# Designing a minibinder against a nitrite reductase subunit

The target was the small subunit of nitrite reductase (NADH) from Streptomyces.

Target sequence: MSTPARKSRKVTAMTTMTPASAAPVDPADSTADWSAVCPLDVLPVEHGRAALLPDGSAVALFRLHTGEVYAVGNLDPFSGAPVICHGIVGDRDGVPVVTGPLGKEVFELATGRCLDDETARLPVHDVRLTGRVIEVSARRNTVETLVG

Starting binder: GVEIIPEPEEFSIKELERTAREKGVEEAFRLAVRDMREAGLSEEQIKMLLVGFLFSSPEFAKNLHKGVRKVLKYLQ

Backbone model:
Amino acid sequence: MSTPARKSRKVTAMTTMTPASAAPVDPADSTADWSAVCPLDVLPVEHGRAALLPDGSAVALFRLHTGEVYAVGNLDPFSGAPVICHGIVGDRDGVPVVTGPLGKEVFELATGRCLDDETARLPVHDVRLTGRVIEVSARRNTVETLVG
Amino acid sequence: GVEIIPEPEEFSIKELERTAREKGVEEAFRLAVRDMREAGLSEEQIKMLLVGFLFSSPEFAKNLHKGVRKVLKYLQ
């Protein structure tokens, strides 16, 4: 049994009760929009791959030497082109980033924040491993606030 | 469904480069788009595959911004 402390796919406090008059609630809410994208071994370390999610979203997947996998929007907000997967992975003081291949703008992989322009951001998708398969959520995590 | 975008094959890159030298870049892209449509690919898949060719070809990489603009303008 896996016991990782990954709280993002479930809020275990949500399992405290089932109201008598309500349908059961999925406490993780992770089953609605997850898509199996590819096996982990198809994604070379420090190499980006693009995928289209069922809702038409283009995502760029990156696998780091640390074993982390990130999924961000593939659309470069500066050029309007789906090129982020061709960017160069790196870090800034240990924070994983990708450098866009056209304008060389730098984006944090965990947040999507652009280090060169605070008004620009990549959408960030939750990623999980089910067995050896990378799954990506269509739901954009925490970066939804960029519109608010 | 989910579609991972395949990496361009070496022979396909060379064919695109040859066609571009013989018939011009715009015609080479138009023919490639036609072939991809006949193979059943969606417009978004085609766009991302063409972008992949640009980044994988040494000749196109010299003028990457120009090539990307052509892809973005919806090749005919």

Every structure and every effect on binding described here came from computation, not from experiment.

## Step 1: Gly52→Ser + Leu64→Ile

With Gly52→Ser + Leu64→Ile, predicted affinity rose sharply, and this became the working design. In the binder's third helix, Gly52 had only grazed target His86, whereas serine reached it with a hydrogen bond. In the fourth helix, Ile64 lay against target Leu102 as leucine had. Elsewhere, binder Ile5 lost contact with target Leu52. The new hydrogen bond was a plausible source of the gain, though neither mutation was tested alone.

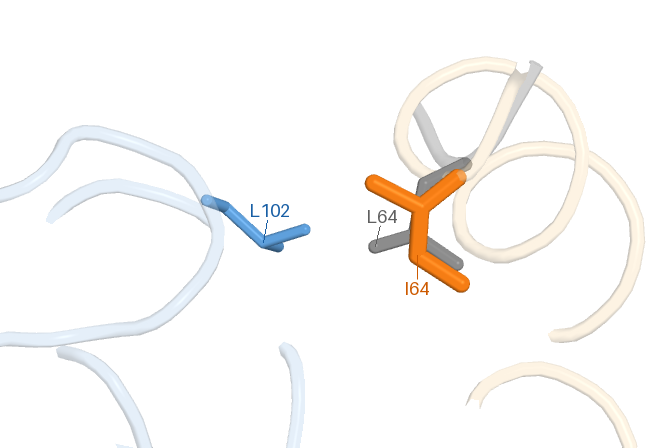
Leu64→Ile beside target Leu102, with the old side chain in gray, the new one in orange and the target in blue. Only one of the repeated predictions is pictured each time, with dashes for its possible hydrogen bonds; the text counts only contacts that most of the models share.

## Step 2: Lys14→Glu + Leu31→Lys

Lys14→Glu + Leu31→Lys scored above the working design and was carried forward. Neither position, in the first and second helices respectively, held a steady target contact before or after. Yet the binder shifted. Its Pro8 and Met48 gained contact with target His86, Ile4 moved from target Cys38 and Arg49 to Val37, and Val2 left target Ser35. The altered charges presumably acted indirectly.

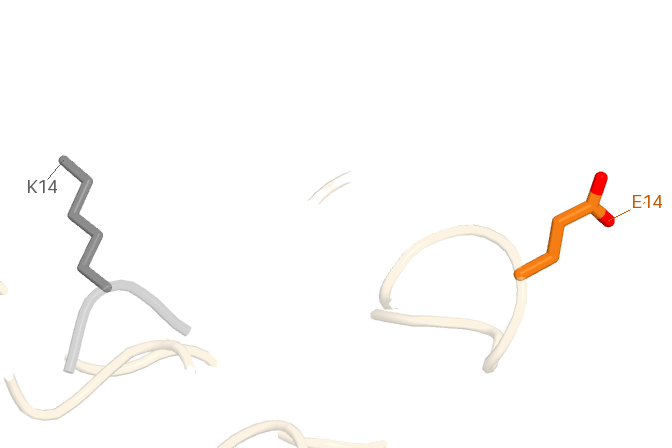
Lys14→Glu, with the old binder laid onto the new pose and no target residue close enough to draw.

## Step 3: Glu3→Met + Ser56→Ile

Glu3→Met + Ser56→Ile was predicted to bind far worse and was dropped. Glu3, in the binder's N-terminal loop, had shared a backbone hydrogen bond with target Leu52, while Ser56 in the third helix rested on target Pro82. The mutant could not be placed confidently, so its contacts were unknown. A branched isoleucine may have crowded the proline.

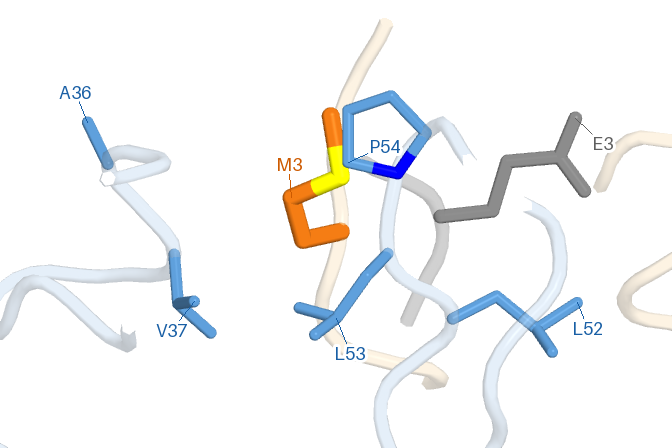
Glu3→Met near target Val37, Leu52, Leu53 and Pro54.

## Step 4: Ile5→Tyr + Tyr74→Ile

Ile5→Tyr + Tyr74→Ile came out behind in the prediction. Binder Tyr5 preserved the loop's hydrogen bonds to target Arg49 and Ala50, along with its packing. The visible loss lay in the fourth helix, where Tyr74 had touched target Phe78, Ser79 and Gly103 and hydrogen-bonded to Glu105. Isoleucine reached only Ser79. Losing the broad ring probably cost more than new contacts from binder Ile4 and Leu49 returned, and the pair was set aside.

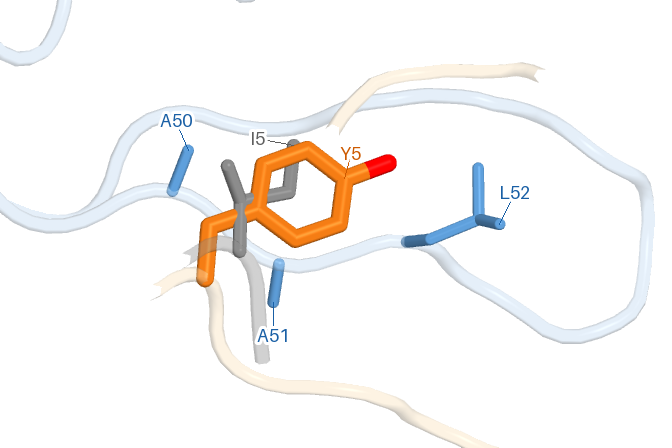
Ile5→Tyr beside target Ala50, Ala51 and Leu52.

## Step 5: Ser52→Asn + Phe53→Ile

Ser52→Asn + Phe53→Ile left predicted affinity about the same and was not kept. In the third helix, asparagine maintained the hydrogen bond to target His86 and the contact with Pro82, and added Val83. Next door, Phe53 had covered target Ala81 and Pro82, while isoleucine scarcely reached the proline. A gain and a loss may have cancelled.

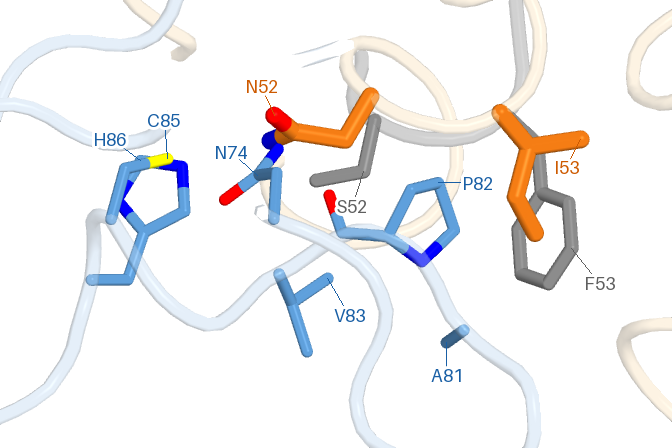
Ser52→Asn + Phe53→Ile near target Ala81, Pro82, Val83 and His86.

## Step 6: Gln45→Glu + Phe55→Tyr

Gln45→Glu + Phe55→Tyr scored about level with the working design, which stayed in place. Both positions belonged to the third helix. Residue 45 had no stable target contact in either form, and either ring at 55 merely brushed target Leu52. The added charge and hydroxyl apparently found no partner.

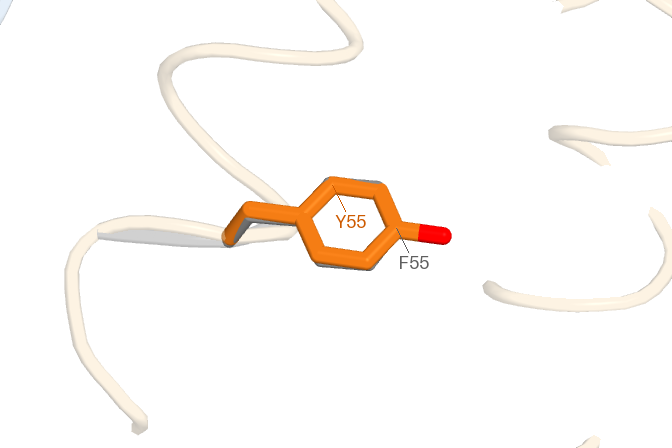
Phe55→Tyr, with no target residue near enough to draw.

## Step 7: Ile5→Ala + Glu10→Tyr

Predicted affinity fell steeply with Ile5→Ala + Glu10→Tyr, and both loop mutations were discarded. Ile5 had lain against target Ala50 and Leu52, with backbone hydrogen bonds to Arg49 and Ala50. Alanine held none of these, Tyr10 lost glutamate's faint contact with target Arg49, and the binder shifted. Alanine can make the same backbone bonds as isoleucine, so their loss suggested that a larger side chain had helped hold the backbone in position.

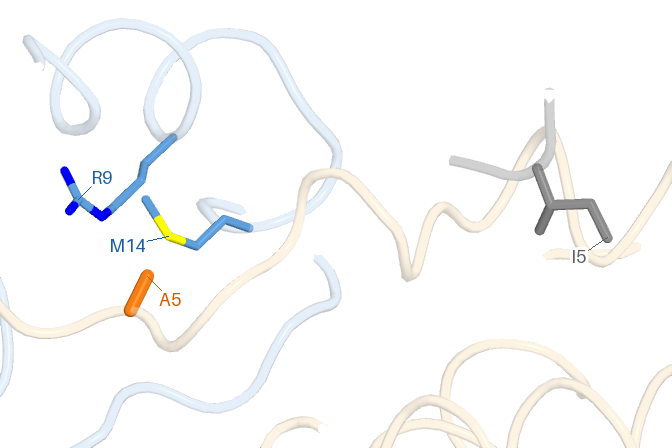
Ile5→Ala with target Arg9 and Met14, the old binder laid onto the new pose.

## Step 8: Ile4→Lys + Ile5→Tyr

Ile4→Lys + Ile5→Tyr was expected to reduce affinity and was rejected. Lysine gave up the hydrophobic contact with target Val37, and Tyr5 touched target Ala50 and Cys85 without its backbone hydrogen bonds. The bonds from binder Glu3 to target Leu52 and from binder Glu7 to target His47 also disappeared. Since Tyr5 had preserved the loop's bonds in step 4, the lysine, alone or with the tyrosine, was the likely disturbance.

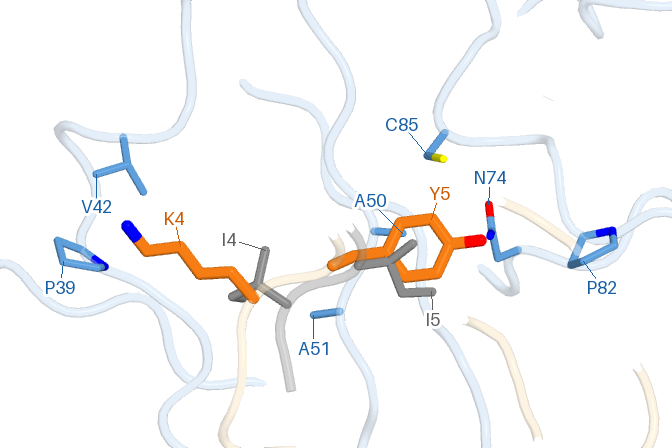
Ile4→Lys + Ile5→Tyr near target Pro39, Val42, Ala50 and Cys85.

## Step 9: Tyr74→Arg + Leu75→Ile

The prediction hardly moved for Tyr74→Arg + Leu75→Ile, so the working design stood. Arginine still lay against target Phe78 and Ser79, lost Gly103, and replaced the hydrogen bond to Glu105 with a salt bridge. Its long chain and flat, charged tip seemed a fair substitute for tyrosine. Binder Ile75 kept leucine's contact with target Leu102.

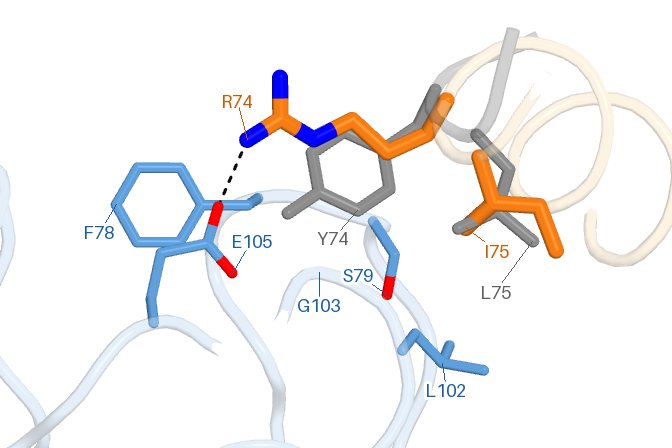
Tyr74→Arg + Leu75→Ile beside target Phe78, Ser79, Leu102 and Glu105.

## Step 10: Glu3→Ile + Phe53→Tyr

Glu3→Ile + Phe53→Tyr was predicted to bind about as well as the working design and was not adopted. Isoleucine retained the backbone hydrogen bond to target Leu52 and added packing there, without evident benefit. Tyrosine covered target Ala81 and Pro82 as phenylalanine had, consistent with either ring suiting a proline surface.

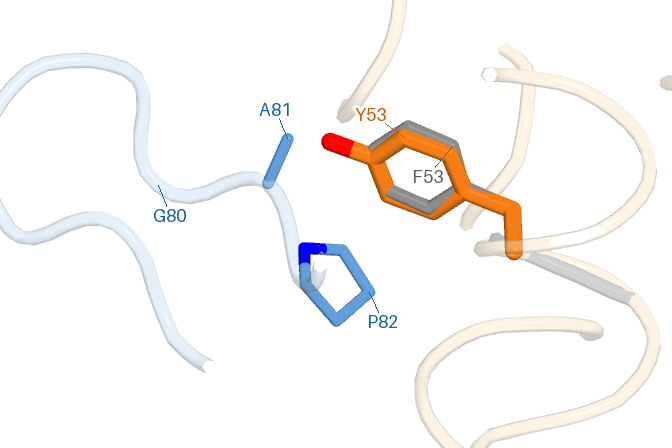
Phe53→Tyr beside target Gly80, Ala81 and Pro82.

## Step 11: Glu3→Ile + Ser52→Met

Glu3→Ile + Ser52→Met came out roughly even, leaving the working design unchanged. Binder Ile3 behaved as before. Methionine gave up the hydrogen bond to target His86 but spread across Pro82, Val83, Cys85 and His86. That qualified the lesson of step 1: the hydrogen bond appeared replaceable by broader nonpolar packing.

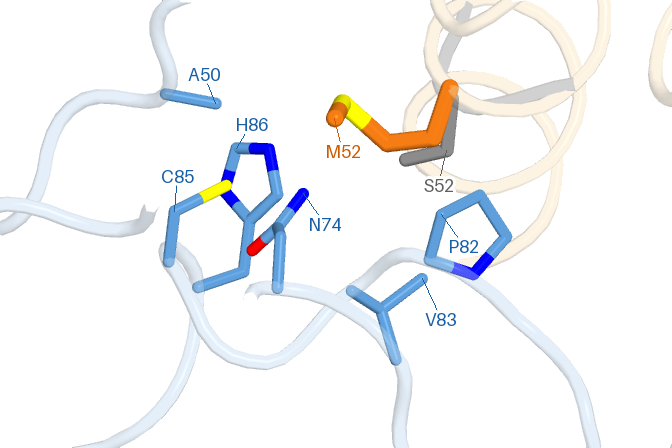
Ser52→Met near target Pro82, Val83, Cys85 and His86, with the old binder laid onto the new pose.

## Step 12: Ile5→Leu + Phe53→Met

Ile5→Leu + Phe53→Met made little difference to predicted affinity and was not retained. Leucine reproduced the loop's backbone hydrogen bonds and its packing against target Ala50 and Leu52. Methionine took over the ring's contacts with target Ala81 and Pro82. Both sites seemed to accept another hydrophobic side chain of similar reach.

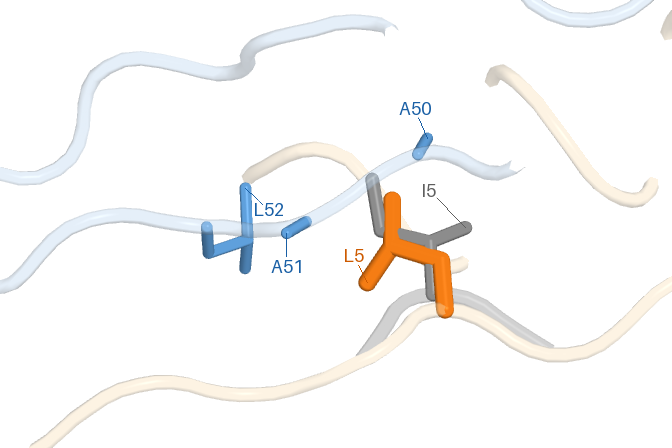
Ile5→Leu against target Ala50, Ala51 and Leu52.

## Step 13: Ile4→Leu + Leu75→Asp

Ile4→Leu + Leu75→Asp scored close to the working design and did not replace it. In the loop, Leu4 traded target Val37 for Cys38 and Arg49. Near the binder's C-terminus, aspartate lost the hydrophobic contact with target Leu102. Either that contact contributed little, or the loop's new packing made up for it.

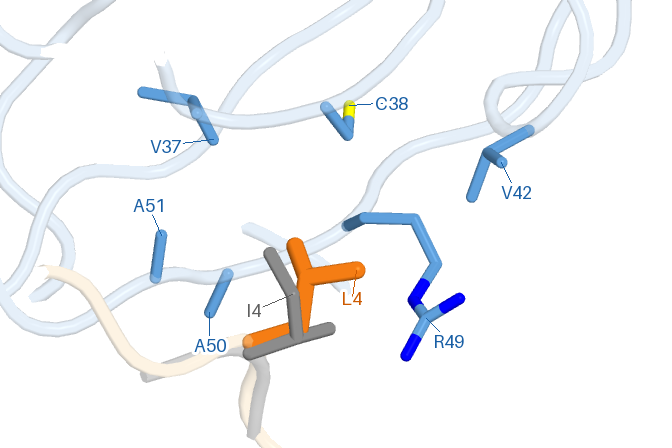
Ile4→Leu near target Val37, Cys38 and Arg49.

## Step 14: Glu7→Val + Tyr74→Phe

Predicted affinity held about steady with Glu7→Val + Tyr74→Phe, and neither was kept. Valine still touched target Arg49 but lost the salt bridge to it and the hydrogen bond to His47. Binder Ile5 also lost its bond to Arg49. Phenylalanine, lacking a hydroxyl, let go of target Glu105 while keeping the ring's packing and adding Leu102. These polar links thus looked dispensable in this combination.

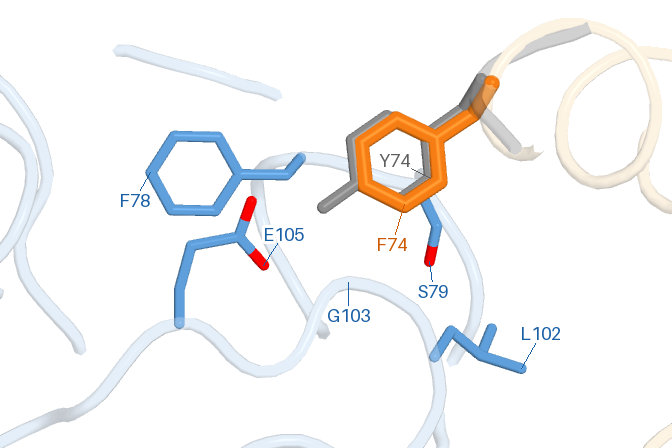
Tyr74→Phe among target Phe78, Ser79, Leu102, Gly103 and Glu105.

## Step 15: Pro8→Gly + Phe60→Gln

Pro8→Gly + Phe60→Gln scored below the working design and was dropped. Glycine lost proline's contact with target His86, and binder Ile5 lost its hydrogen bond to target Arg49. In the fourth helix, Phe60 had spanned the target's Leu75 and Pro82, whereas glutamine reached only Pro82. A looser loop, reduced hydrophobic cover, or both could have been responsible.

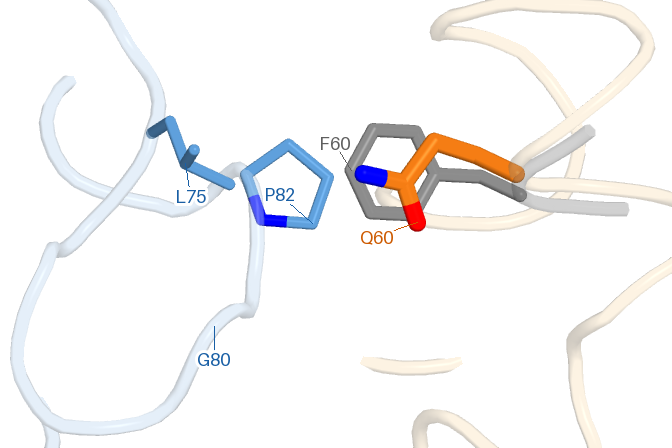
Phe60→Gln near target Leu75, Gly80 and Pro82.

## Step 16: Leu49→Ile + Tyr74→Phe

Leu49→Ile + Tyr74→Phe was expected to leave affinity much the same, and the working design remained. In the third helix, Leu49 had skimmed target Ala81, Val83 and Leu102, while isoleucine settled against Leu102. Binder Phe74 again exchanged the bond to target Glu105 for contact with Leu102. More packing on that leucine brought no apparent net gain.

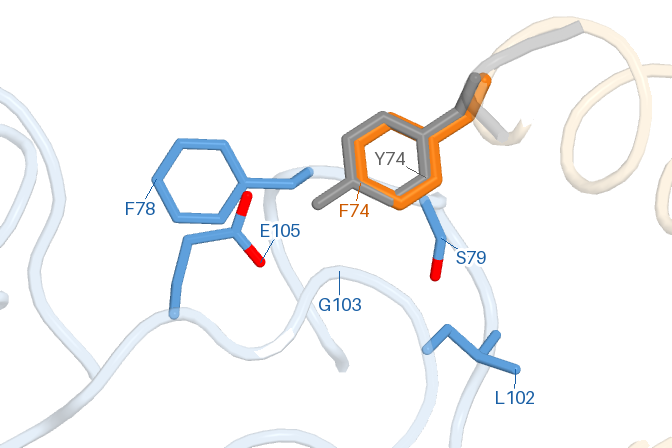
Tyr74→Phe beside target Phe78, Leu102 and Glu105.

## Step 17: Asp35→Glu + Tyr74→Phe

Asp35→Glu + Tyr74→Phe finished about level in the prediction and was not taken forward. Neither acid at position 35, in the second helix, steadily touched the target, and binder Phe74 repeated its earlier contacts. With so mild a companion mutation, this was the clearest hint that the tyrosine's hydroxyl added little.

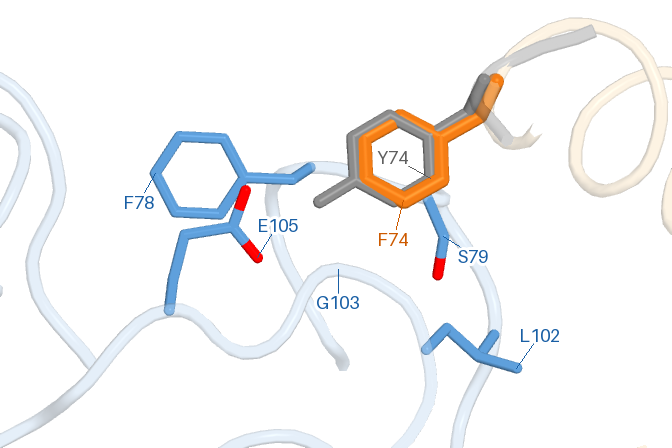
Tyr74→Phe near target Ser79, Gly103 and Glu105.

## Step 18: Pro6→Phe + Phe55→Ala

Pro6→Phe + Phe55→Ala was predicted to bind worse and was rejected. The direct contacts explained little: position 6 lost a marginal touch on target Arg49, and position 55 still only grazed target Leu52. Binder Ile5 lost its bond to target Arg49, but step 14 had tolerated that. Perhaps the proline had stiffened the loop, or the ring at 55 had supported the binder's fold.

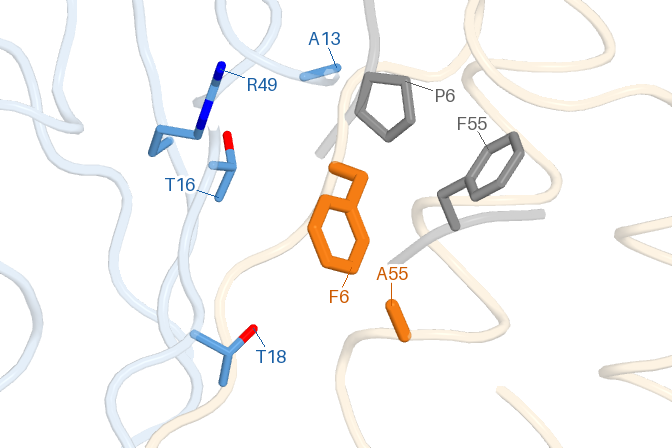
Pro6→Phe + Phe55→Ala with target Ala13, Thr16, Thr18 and Arg49.

## Step 19: Leu49→Trp + Phe53→Leu

Leu49→Trp + Phe53→Leu came out far behind in the prediction and was discarded. Tryptophan lay against target Leu102, while binder Leu53 kept target Pro82 but lost Ala81. Similar contact changes had been tolerated in steps 16 and 5, so they hardly explained so large a fall. Tryptophan's bulk may have disturbed the seating of the third helix, though it was never tested alone.

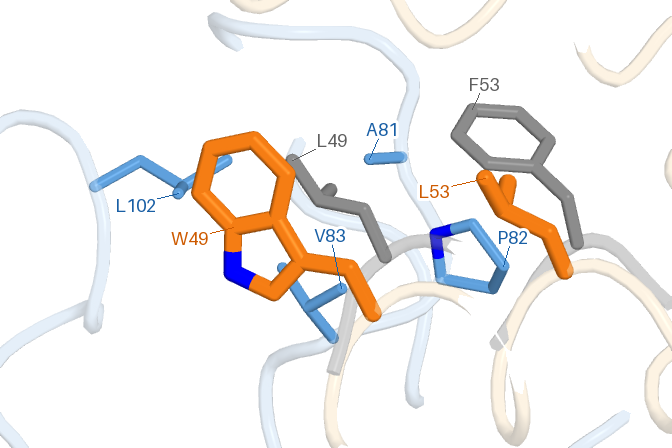
Leu49→Trp + Phe53→Leu near target Ala81, Pro82, Val83 and Leu102.

## What the target wanted from a binder

The best design emerged at step 2. It carried Lys14→Glu + Leu31→Lys + Gly52→Ser + Leu64→Ile, had a confidently modelled interface, and was predicted to bind far better than the start.

Final binder: GVEIIPEPEEFSIEELERTAREKGVEEAFRKAVRDMREAGLSEEQIKMLLVSFLFSSPEFAKNIHKGVRKVLKYLQ

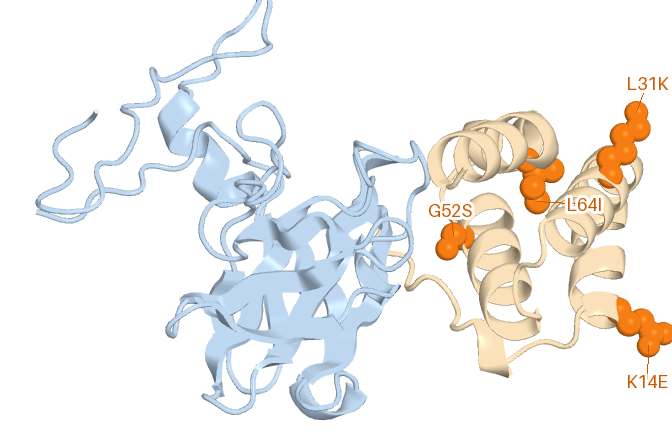
The final complex, with the target in pale blue, the binder in pale orange and the side chains that differ from the start as orange spheres.

The predictions favored a binder whose N-terminal loop paired with the target's strand, through backbone hydrogen bonds from positions 3 and 5 to target Leu52 and Ala50. Isoleucine or leucine suited binder positions 4 and 5, while the salt bridge from position 7 appeared optional.

On the helices, they favored covering target Pro82 and His86. Binder position 52 accepted serine or asparagine for hydrogen bonding, or methionine for packing, supported by a hydrophobic or aromatic residue at 53 and phenylalanine at 60. Binder Met48 and Val71 covered target Leu102, and position 74 did best with an aromatic ring or arginine reaching target Phe78 and Ser79.

The changes to avoid were inferred from paired mutations, so each remained a suspect only. Predicted affinity fell in designs with lysine at binder position 4, alanine or tyrosine at 5, a proline removed at 6 or 8, tryptophan at 49, alanine at 55, glutamine at 60, isoleucine at 74, or methionine at 3 together with isoleucine at 56.